# Fitting a minibinder to a RelE/ParE family toxin

A phenylalanine sits on a helix of the target, in a site where hydrophobic side chains mingle with charged ones. The target is a bacterial RelE/ParE family toxin from a type II toxin-antitoxin system, and its partner here is a 90-residue helical minibinder. All structures and binding outcomes below are computed predictions, with no affinity measurements behind them.

Target sequence: MRGYGKGWRRSPKAKRYRLAKSSPPCEKRMAYEVRLAKRAIRDLSHIYETINAESSQAAALWFRGLEAAIFSLETHPERCAMTPERSNVRHLLYGNKPHIYRVLFTVDEERRVVSVAQIRHGARHPIHP

Starting binder: MKKFKKELEKIYKKIEGSFEKILSGEDTKKYFKKLLKAMIEAIKIIEKLGNEEIVKKLKKLYDDIKENGGKIEFEDIIAFMYILKRVIKQ

Predicted complex (target, then binder):
């Protein structure tokens, strides 16, 4: 009776979408607010459908991992390399061959915002298919 | 049937718009309340269509979304929207 989506998806205690606007506590001064553009949200919906997450428990768990990976950008988003195609755009890779996705995002250091613009099928690794 | 489809399409757009506002970080408490209200409206309409299995799934998703109230719940919201979209297309 568990269904998808409960225990392990519980937000960290940090209440992320509310926390991003407040002055940080002394201990949390480096957190970023992760925001998703309309295109990224549509990409997530498409991925959900494509992997059959509604009907496959394994696919649903994989999708929750993608969710967690995206929100991990709240800390140290600059750990992710810039894309070869565009300066100032970084990418986070998620998944396993042949199902690797690229989460494309930018970082606004002044506002402490990570903006996720798109989530694309990882084509080939940069060294080519 | 077509009347309910048009109502569900309007509600889908409300859910989608509220979800986008939440994920963009704009007035998240306000739009979370709007999201939940729109989900209830959709469930009530689908109850009138008589699809008990879909209603049960949507109610479970709604309860999970409401209980967590959190930022890392876009999977459940996307699942809700996906099911609703399929109902609209039928």
């Amino acid at each position: 009776m568990r269904g998808y989506g409960k225990g392990w998806r519980r937000s960290p205690k940090a209440k992320r979408y509310r926390l991003a606007k407040s002055s940080p506590p002394c201990e949390k001064r480096m957190a970023y607010e992760v925001r998703l553009a309309k295109r990224a949200i549509r990409d997530l919906s498409h991925i959900y459908e494509t992997i059959n997450a509604e009907s496959s428990q394994a696919a649903a768990l994989w999708f929750r991992g993608l969710e967690a990976a995206i929100f991990s950008l709240e800390t140290h988003p600059e750990r992710c390399a810039m894309t070869p195609e565009r300066s100032n755009v970084r990418h986070l890779l998620y998944g396993n061959k042949p199902h690797i996705y690229r989460v494309l995002f930018t970082v606004d250091e002044e506002r402490r915002v990570v903006s996720v613009a798109q989530i694309r099928h990882g084509a080939r690794h940069p060294i080519h298919p | 049937m077509k009347k309910f489809k048009k109502e569900l399409e309007k509600i889908y757009k409300k859910i989608e718009g509220s979800f986008e506002k939440i994920l963009s970080g704009e007035d998240t408490k306000k739009y979370f309340k709007k999201l939940l209200k729109a989900m209830i409206e959709a469930i009530k309409i689908i109850e009138k269509l008589g699809n008990e299995e879909i209603v049960k799934k949507l109610k479970k998703l709604y309860d999970d979304i409401k209980e967590n109230g959190g930022k890392i719940e876009f999977e459940d919201i996307i699942a809700f929207m996906y099911i609703l979209k399929r109902v609209i297309k039928q």

That phenylalanine is the target's F63. At the start, the binder's fourth helix meets it with F74, E75 and I78, then continues toward target Y48 and E54. The binder's first helix rests against target L36, K38 and I41. Each mutant is made from the best design so far and compared with it.

## 1. E75R

What does reversing a charge on helix 4 with E75R do? Predicted affinity rises sharply. The binder's E75 forms a salt bridge with target R64 but lies near the negative E67. In a slightly altered pose, R75 makes a salt bridge and a backbone hydrogen bond with E67, although it now shares a charge with R64. Relieving the repulsion from E67 probably outweighs that cost. E75R is carried forward.

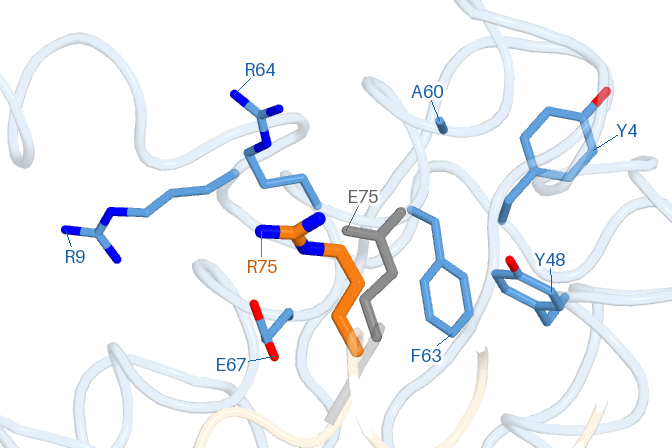
E75R near target F63, R64 and E67, with the old side chain gray, the new one orange and target residues blue. Here and below, any dashes link polar atoms that lie close in one sampled model; the text follows the consensus of the predictions, so the two can differ.

## 2. I54S

Does I54S, a small polar replacement on helix 3, matter? It is predicted to be harmless, with no real gain. Neither side chain makes lasting contact with the target, which fits the result. The mutation is not kept.

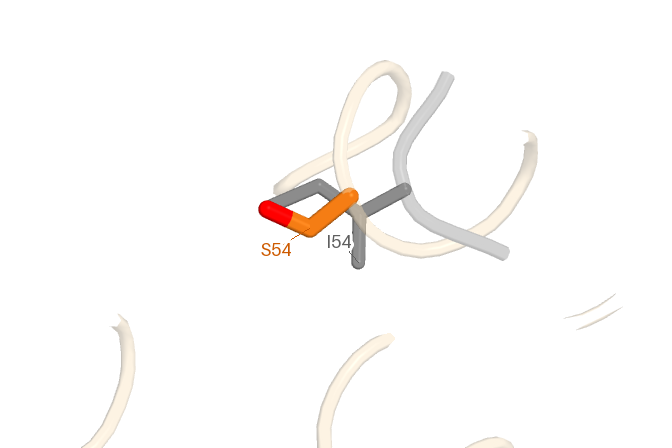
I54S, with no target residue close enough to draw.

## 3. E73K+R75W+Y82L+R86H

How does the binder fare with E73K+R75W+Y82L+R86H, along helix 4 and the loop before it? Predicted binding is much weaker. W75 still lies against target F63, R64 and E67 but cannot form a salt bridge, and H86 loses the one with target E54. K73 only grazes E67, while L82 trades target E54 for S45. The lost charge pairs may be responsible, though no mutation is tested alone.

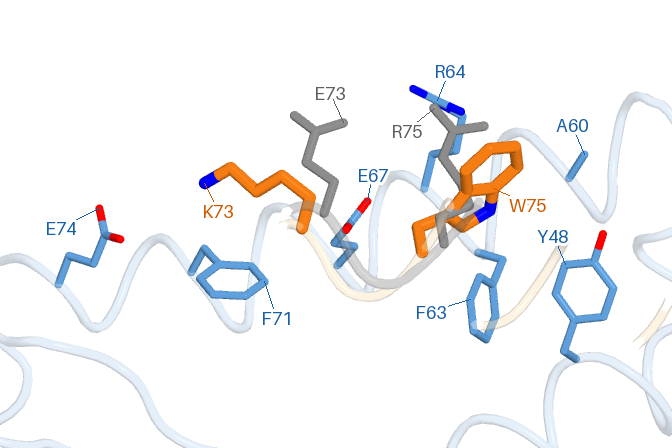
R75W and E73K beside target F63, R64, E67 and F71.

## 4. F19P+E20Q+E73Q+I83L

What about F19P+E20Q+E73Q+I83L? This set is expected to hurt badly. On helix 1, P19 and Q20 both leave target I41, and the binder's L23 loses its backbone hydrogen bond with target L36 as the binder moves. Q73 and L83 make only faint contact. Proline lacks the amide hydrogen that a helix relies on, so a disturbed helix 1 is one plausible cause.

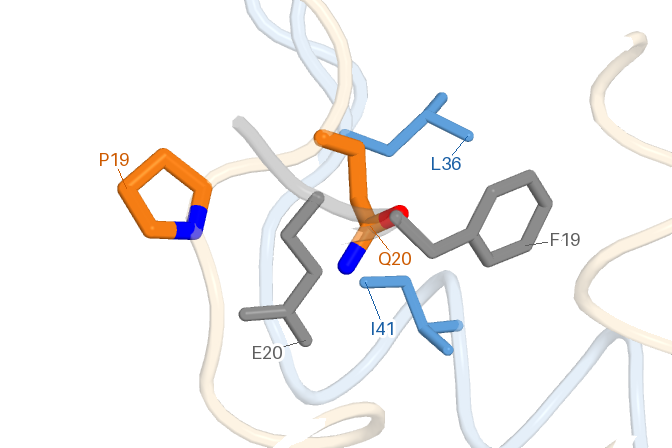
E20Q and F19P near target L36 and I41, with the old binder laid onto the new pose.

## 5. I78K

What happens when I78K puts a charge in the middle of helix 4? It is predicted to destabilize the complex severely. The binder's I78 nestles among target L44, Y48 and F63. The mutant cannot be placed reliably, so its contacts are unknown, but burying a charge among those side chains would probably be costly.

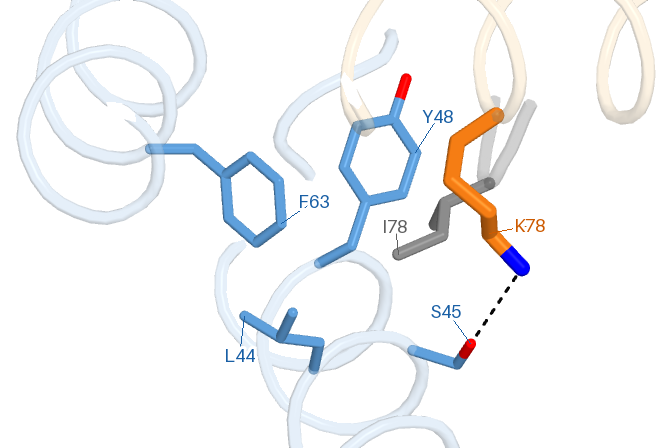
I78K with target L44, S45, Y48 and F63.

## 6. L23P+S24A+R75M+R86M

Where does L23P+S24A+R75M+R86M lead? Predicted affinity falls steeply. P23 loses the backbone hydrogen bond to L36 on the target's strand, and A24 only skims the surface. The methionines give up the salt bridges to target E67 and E54. The binder also slides, taking its F74 away from target L44 and F63. With so much changed, the blame cannot be divided.

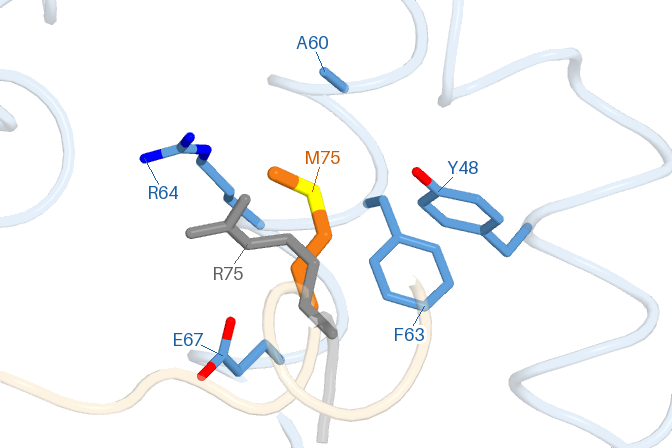
R75M among target Y48, A60, F63, R64 and E67.

## 7. G25R

How does the loop after helix 1 respond to G25R? The mutation is predicted to be very harmful. G25 brushes target E33 and R35, whereas R25 reaches target F71. The binder resettles, its E20 leaving target I41 and its F74 leaving F63. The loop may need glycine's small size or unusual backbone freedom.

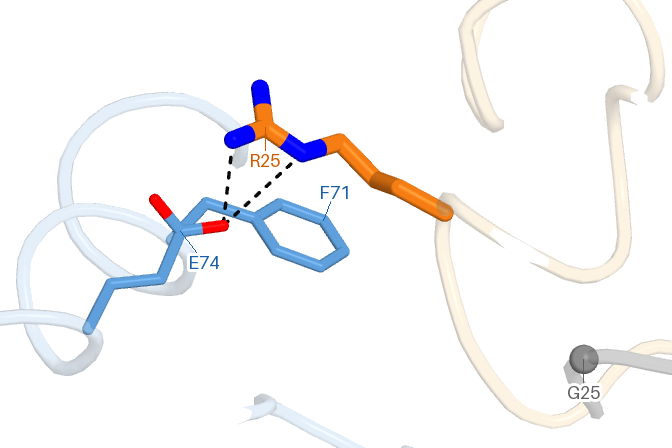
G25R near target F71 and E74, with the old binder laid onto the new pose.

## 8. F74M

What does F74M, one hydrophobic residue for another, change? Predicted binding is far weaker. At the start of helix 4, F74 touches target L36, L44, F63, E67, I70 and F71. Methionine keeps the backbone hydrogen bond to E67 but loses F63 and I70, and the binder moves. A broad, rigid ring seems to fill this pocket better than a flexible chain.

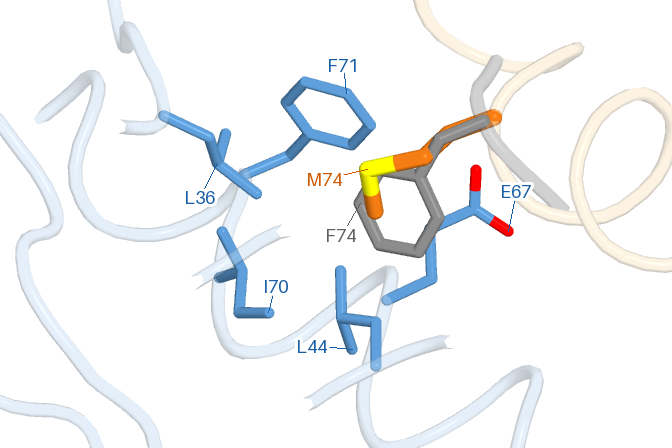
F74M among target L36, L44, E67, I70 and F71, with the old binder laid onto the new pose.

## 9. E20D+L23Q+K57V+F74Q

What follows from E20D+L23Q+K57V+F74Q? Predicted affinity falls a long way, and no trustworthy arrangement of the complex emerges. Polar glutamines replace L23 and F74, which cover hydrophobic target residues such as L36. V57 cannot keep the salt bridge to target E54, and D20 shortens a side chain that lies along K38 and I41. Any of these could contribute.

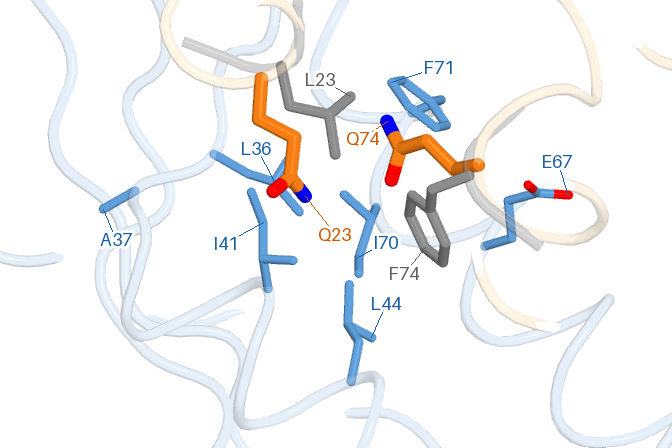
F74Q and L23Q near target L36, I41, L44 and F71, with the mutant laid onto the earlier design's pose.

## 10. I78L

Does the target distinguish between isomers in I78L? The swap is expected to hurt greatly. L78 keeps target L44 and F63 but exchanges Y48 for S45. As the binder adjusts, its L23 no longer nestles against target L36. Isoleucine branches closer to the backbone than leucine, so shape appears to matter here as well as hydrophobicity.

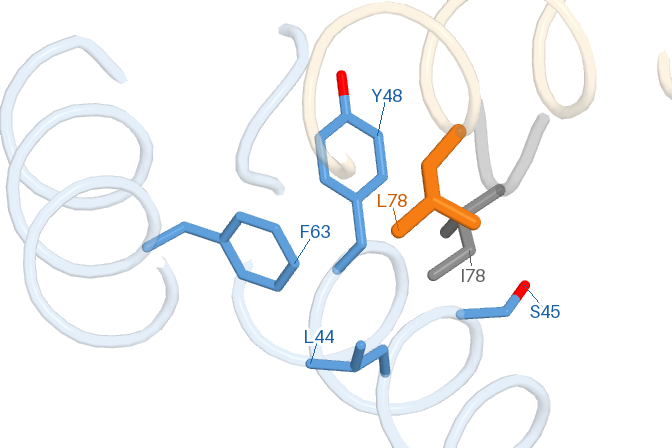
I78L beside target L44, S45, Y48 and F63.

## 11. E20Q+E73S+F74P+I78V

How does E20Q+E73S+F74P+I78V compare? It is predicted to destabilize the complex greatly. Q20 keeps the old contacts, and S73 gains a hydrogen bond to target E67. However, P74 reaches only target E67 and F71, and V78 only Y48. Both let go of L44 and F63, which likely outweighs the polar gain.

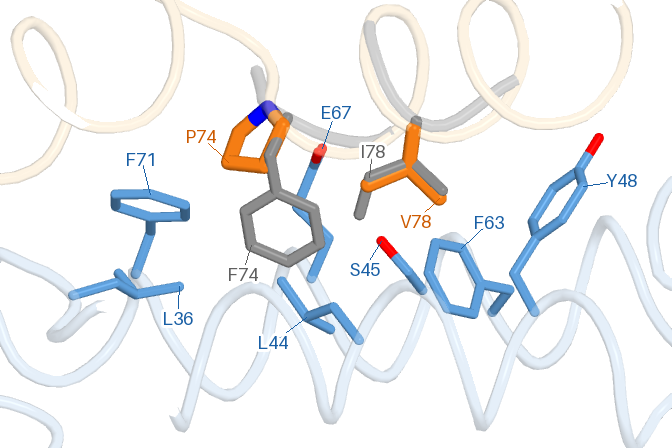
F74P and I78V with target L44, Y48, F63, E67 and F71.

## 12. F19I+S24Y+K57W+I78V

What is the effect of F19I+S24Y+K57W+I78V? Predicted binding is much weaker, with no dependable placement to explain why. The mutant shrinks F19, which meets target I41, and I78, which meets L44, Y48 and F63. It also adds bulk near the target's strand and removes a lysine paired with target E54.

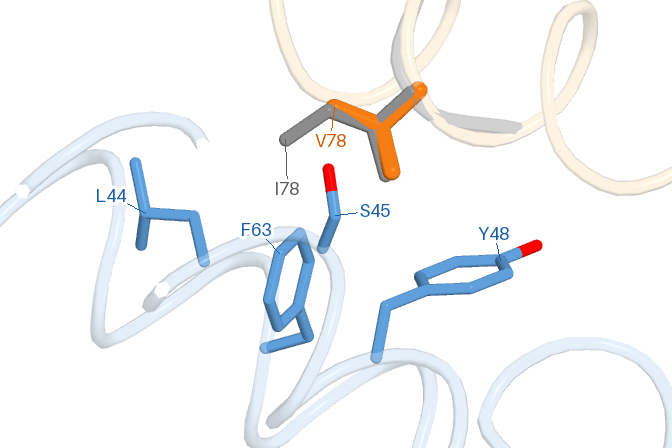
I78V near target L44, Y48 and F63, with the mutant laid onto the earlier design's pose.

## 13. D64E+K71R+E73S+R75T

What comes of D64E+K71R+E73S+R75T? Predicted affinity rises, and all four mutations are carried forward. S73 and T75 each form a hydrogen bond with target E67, replacing R75's salt bridge. The like-charge pairings of binder E73 with target E67 and binder R75 with target R64 disappear, and the binder's D76 now pairs with R64.

Unlike K71, the loop's R71 engages the target, touching W8, bonding to the backbone of R9 and forming a salt bridge with E74. Binder position 64 has no lasting contact either way. Better matched charges may explain the gain, but no single mutation can claim it.

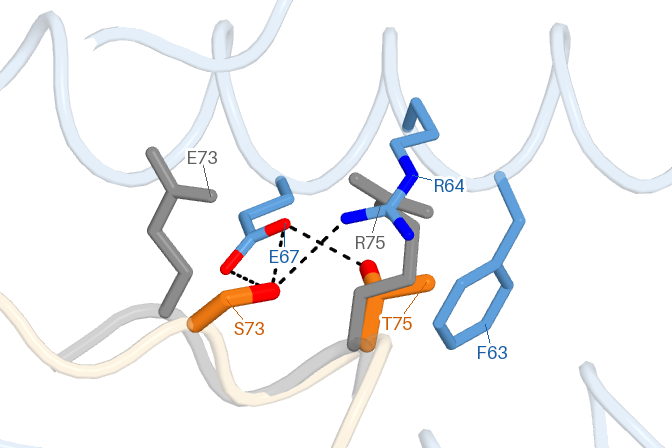
R75T and E73S beside target F63, R64 and E67.

## 14. E20F+R71P+F74K+K85Y

How does this new design take E20F+R71P+F74K+K85Y? The set is predicted to be highly harmful. The binder docks differently: F20 leaves target K38 and I41 for the patch around L44, Y48 and F63, while K74 ends up at I41. P71 loses contact, and Y85 meets target A68. Removing one aromatic anchor and adding another elsewhere may drive the rearrangement.

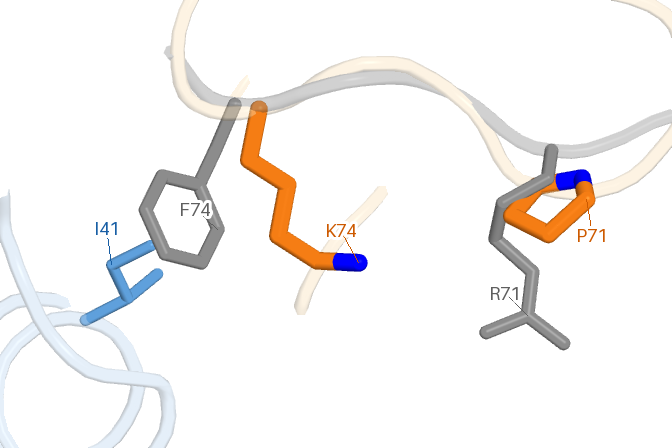
F74K and R71P with target I41, the old binder laid onto the new pose.

## 15. R71N

What does shortening the loop's arginine with R71N do? Predicted affinity holds about level. N71 keeps none of the contacts with target W8, R9 and E74, and the binder moves somewhat, so those contacts seem to add little. R71 stays.

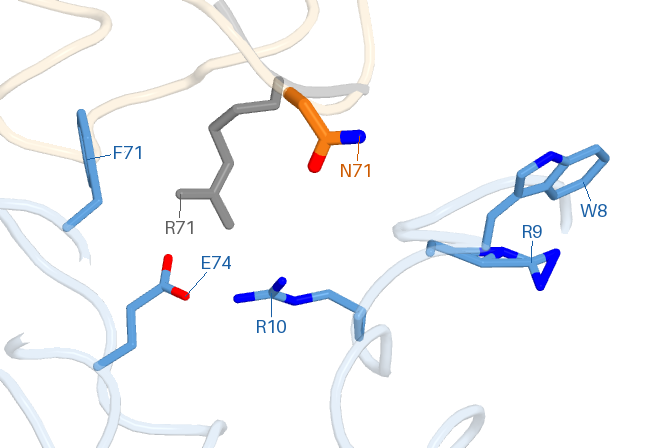
R71N near target W8, R9, R10, F71 and E74.

## 16. R71E

And if R71E reverses that charge? Predicted binding is again essentially unchanged, although E71 also loses the contacts with target W8, R9 and E74. Exposed polar contacts compete with water, which may explain why they count for little here. The mutation is not kept.

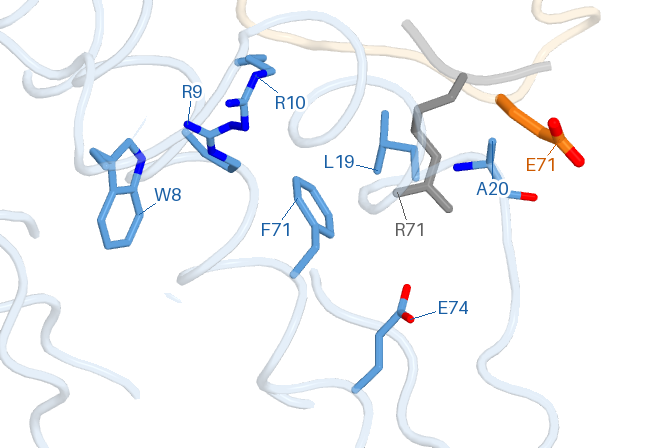
R71E near target W8, R9, R10, F71 and E74.

## The resulting design

The best design overall is mutant 13, which differs from the start by D64E+K71R+E73S+E75T. Its predicted binding is far stronger than the starting binder's, and its interface is modelled with confidence.

Final binder: MKKFKKELEKIYKKIEGSFEKILSGEDTKKYFKKLLKAMIEAIKIIEKLGNEEIVKKLKKLYDEIKENGGRISFTDIIAFMYILKRVIKQ

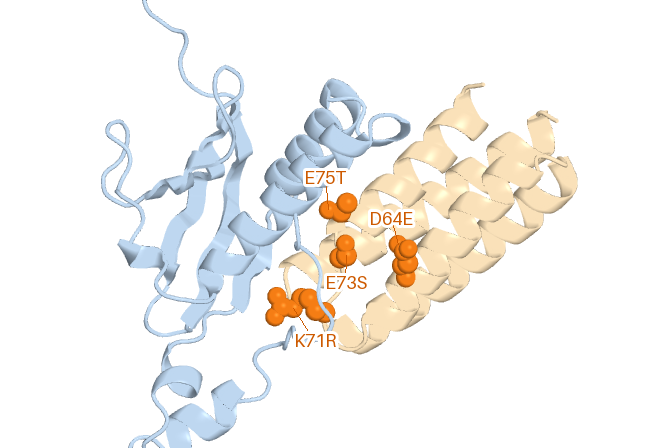
The final complex, with the target pale blue, the binder pale orange and side chains that differ from the start as orange spheres.

## What this target wants

The predictions favor a closely fitted hydrophobic center on helix 4. Binder position 74 does best with phenylalanine, reaching target L36, L44, F63, I70 and F71, and position 78 with isoleucine, against L44, Y48 and F63. Even the mild changes F74M and I78L are predicted to be very costly.

Beside that center, they favor small hydroxyl side chains at binder positions 73 and 75, bonding to target E67 while the binder's D76 pairs with R64. The best design also keeps F19, E20 and L23 against target I41, L23's backbone bonded to L36, Y82 on Y48 and R86 paired with E54. Support for these choices comes only from combined mutations. Binder position 54 tolerates serine, and position 71 asparagine or glutamate.

The predictions argue against glutamate at binder position 75, a charge in the hydrophobic center, a bulky replacement for G25 and, less certainly, proline in the contacting helices.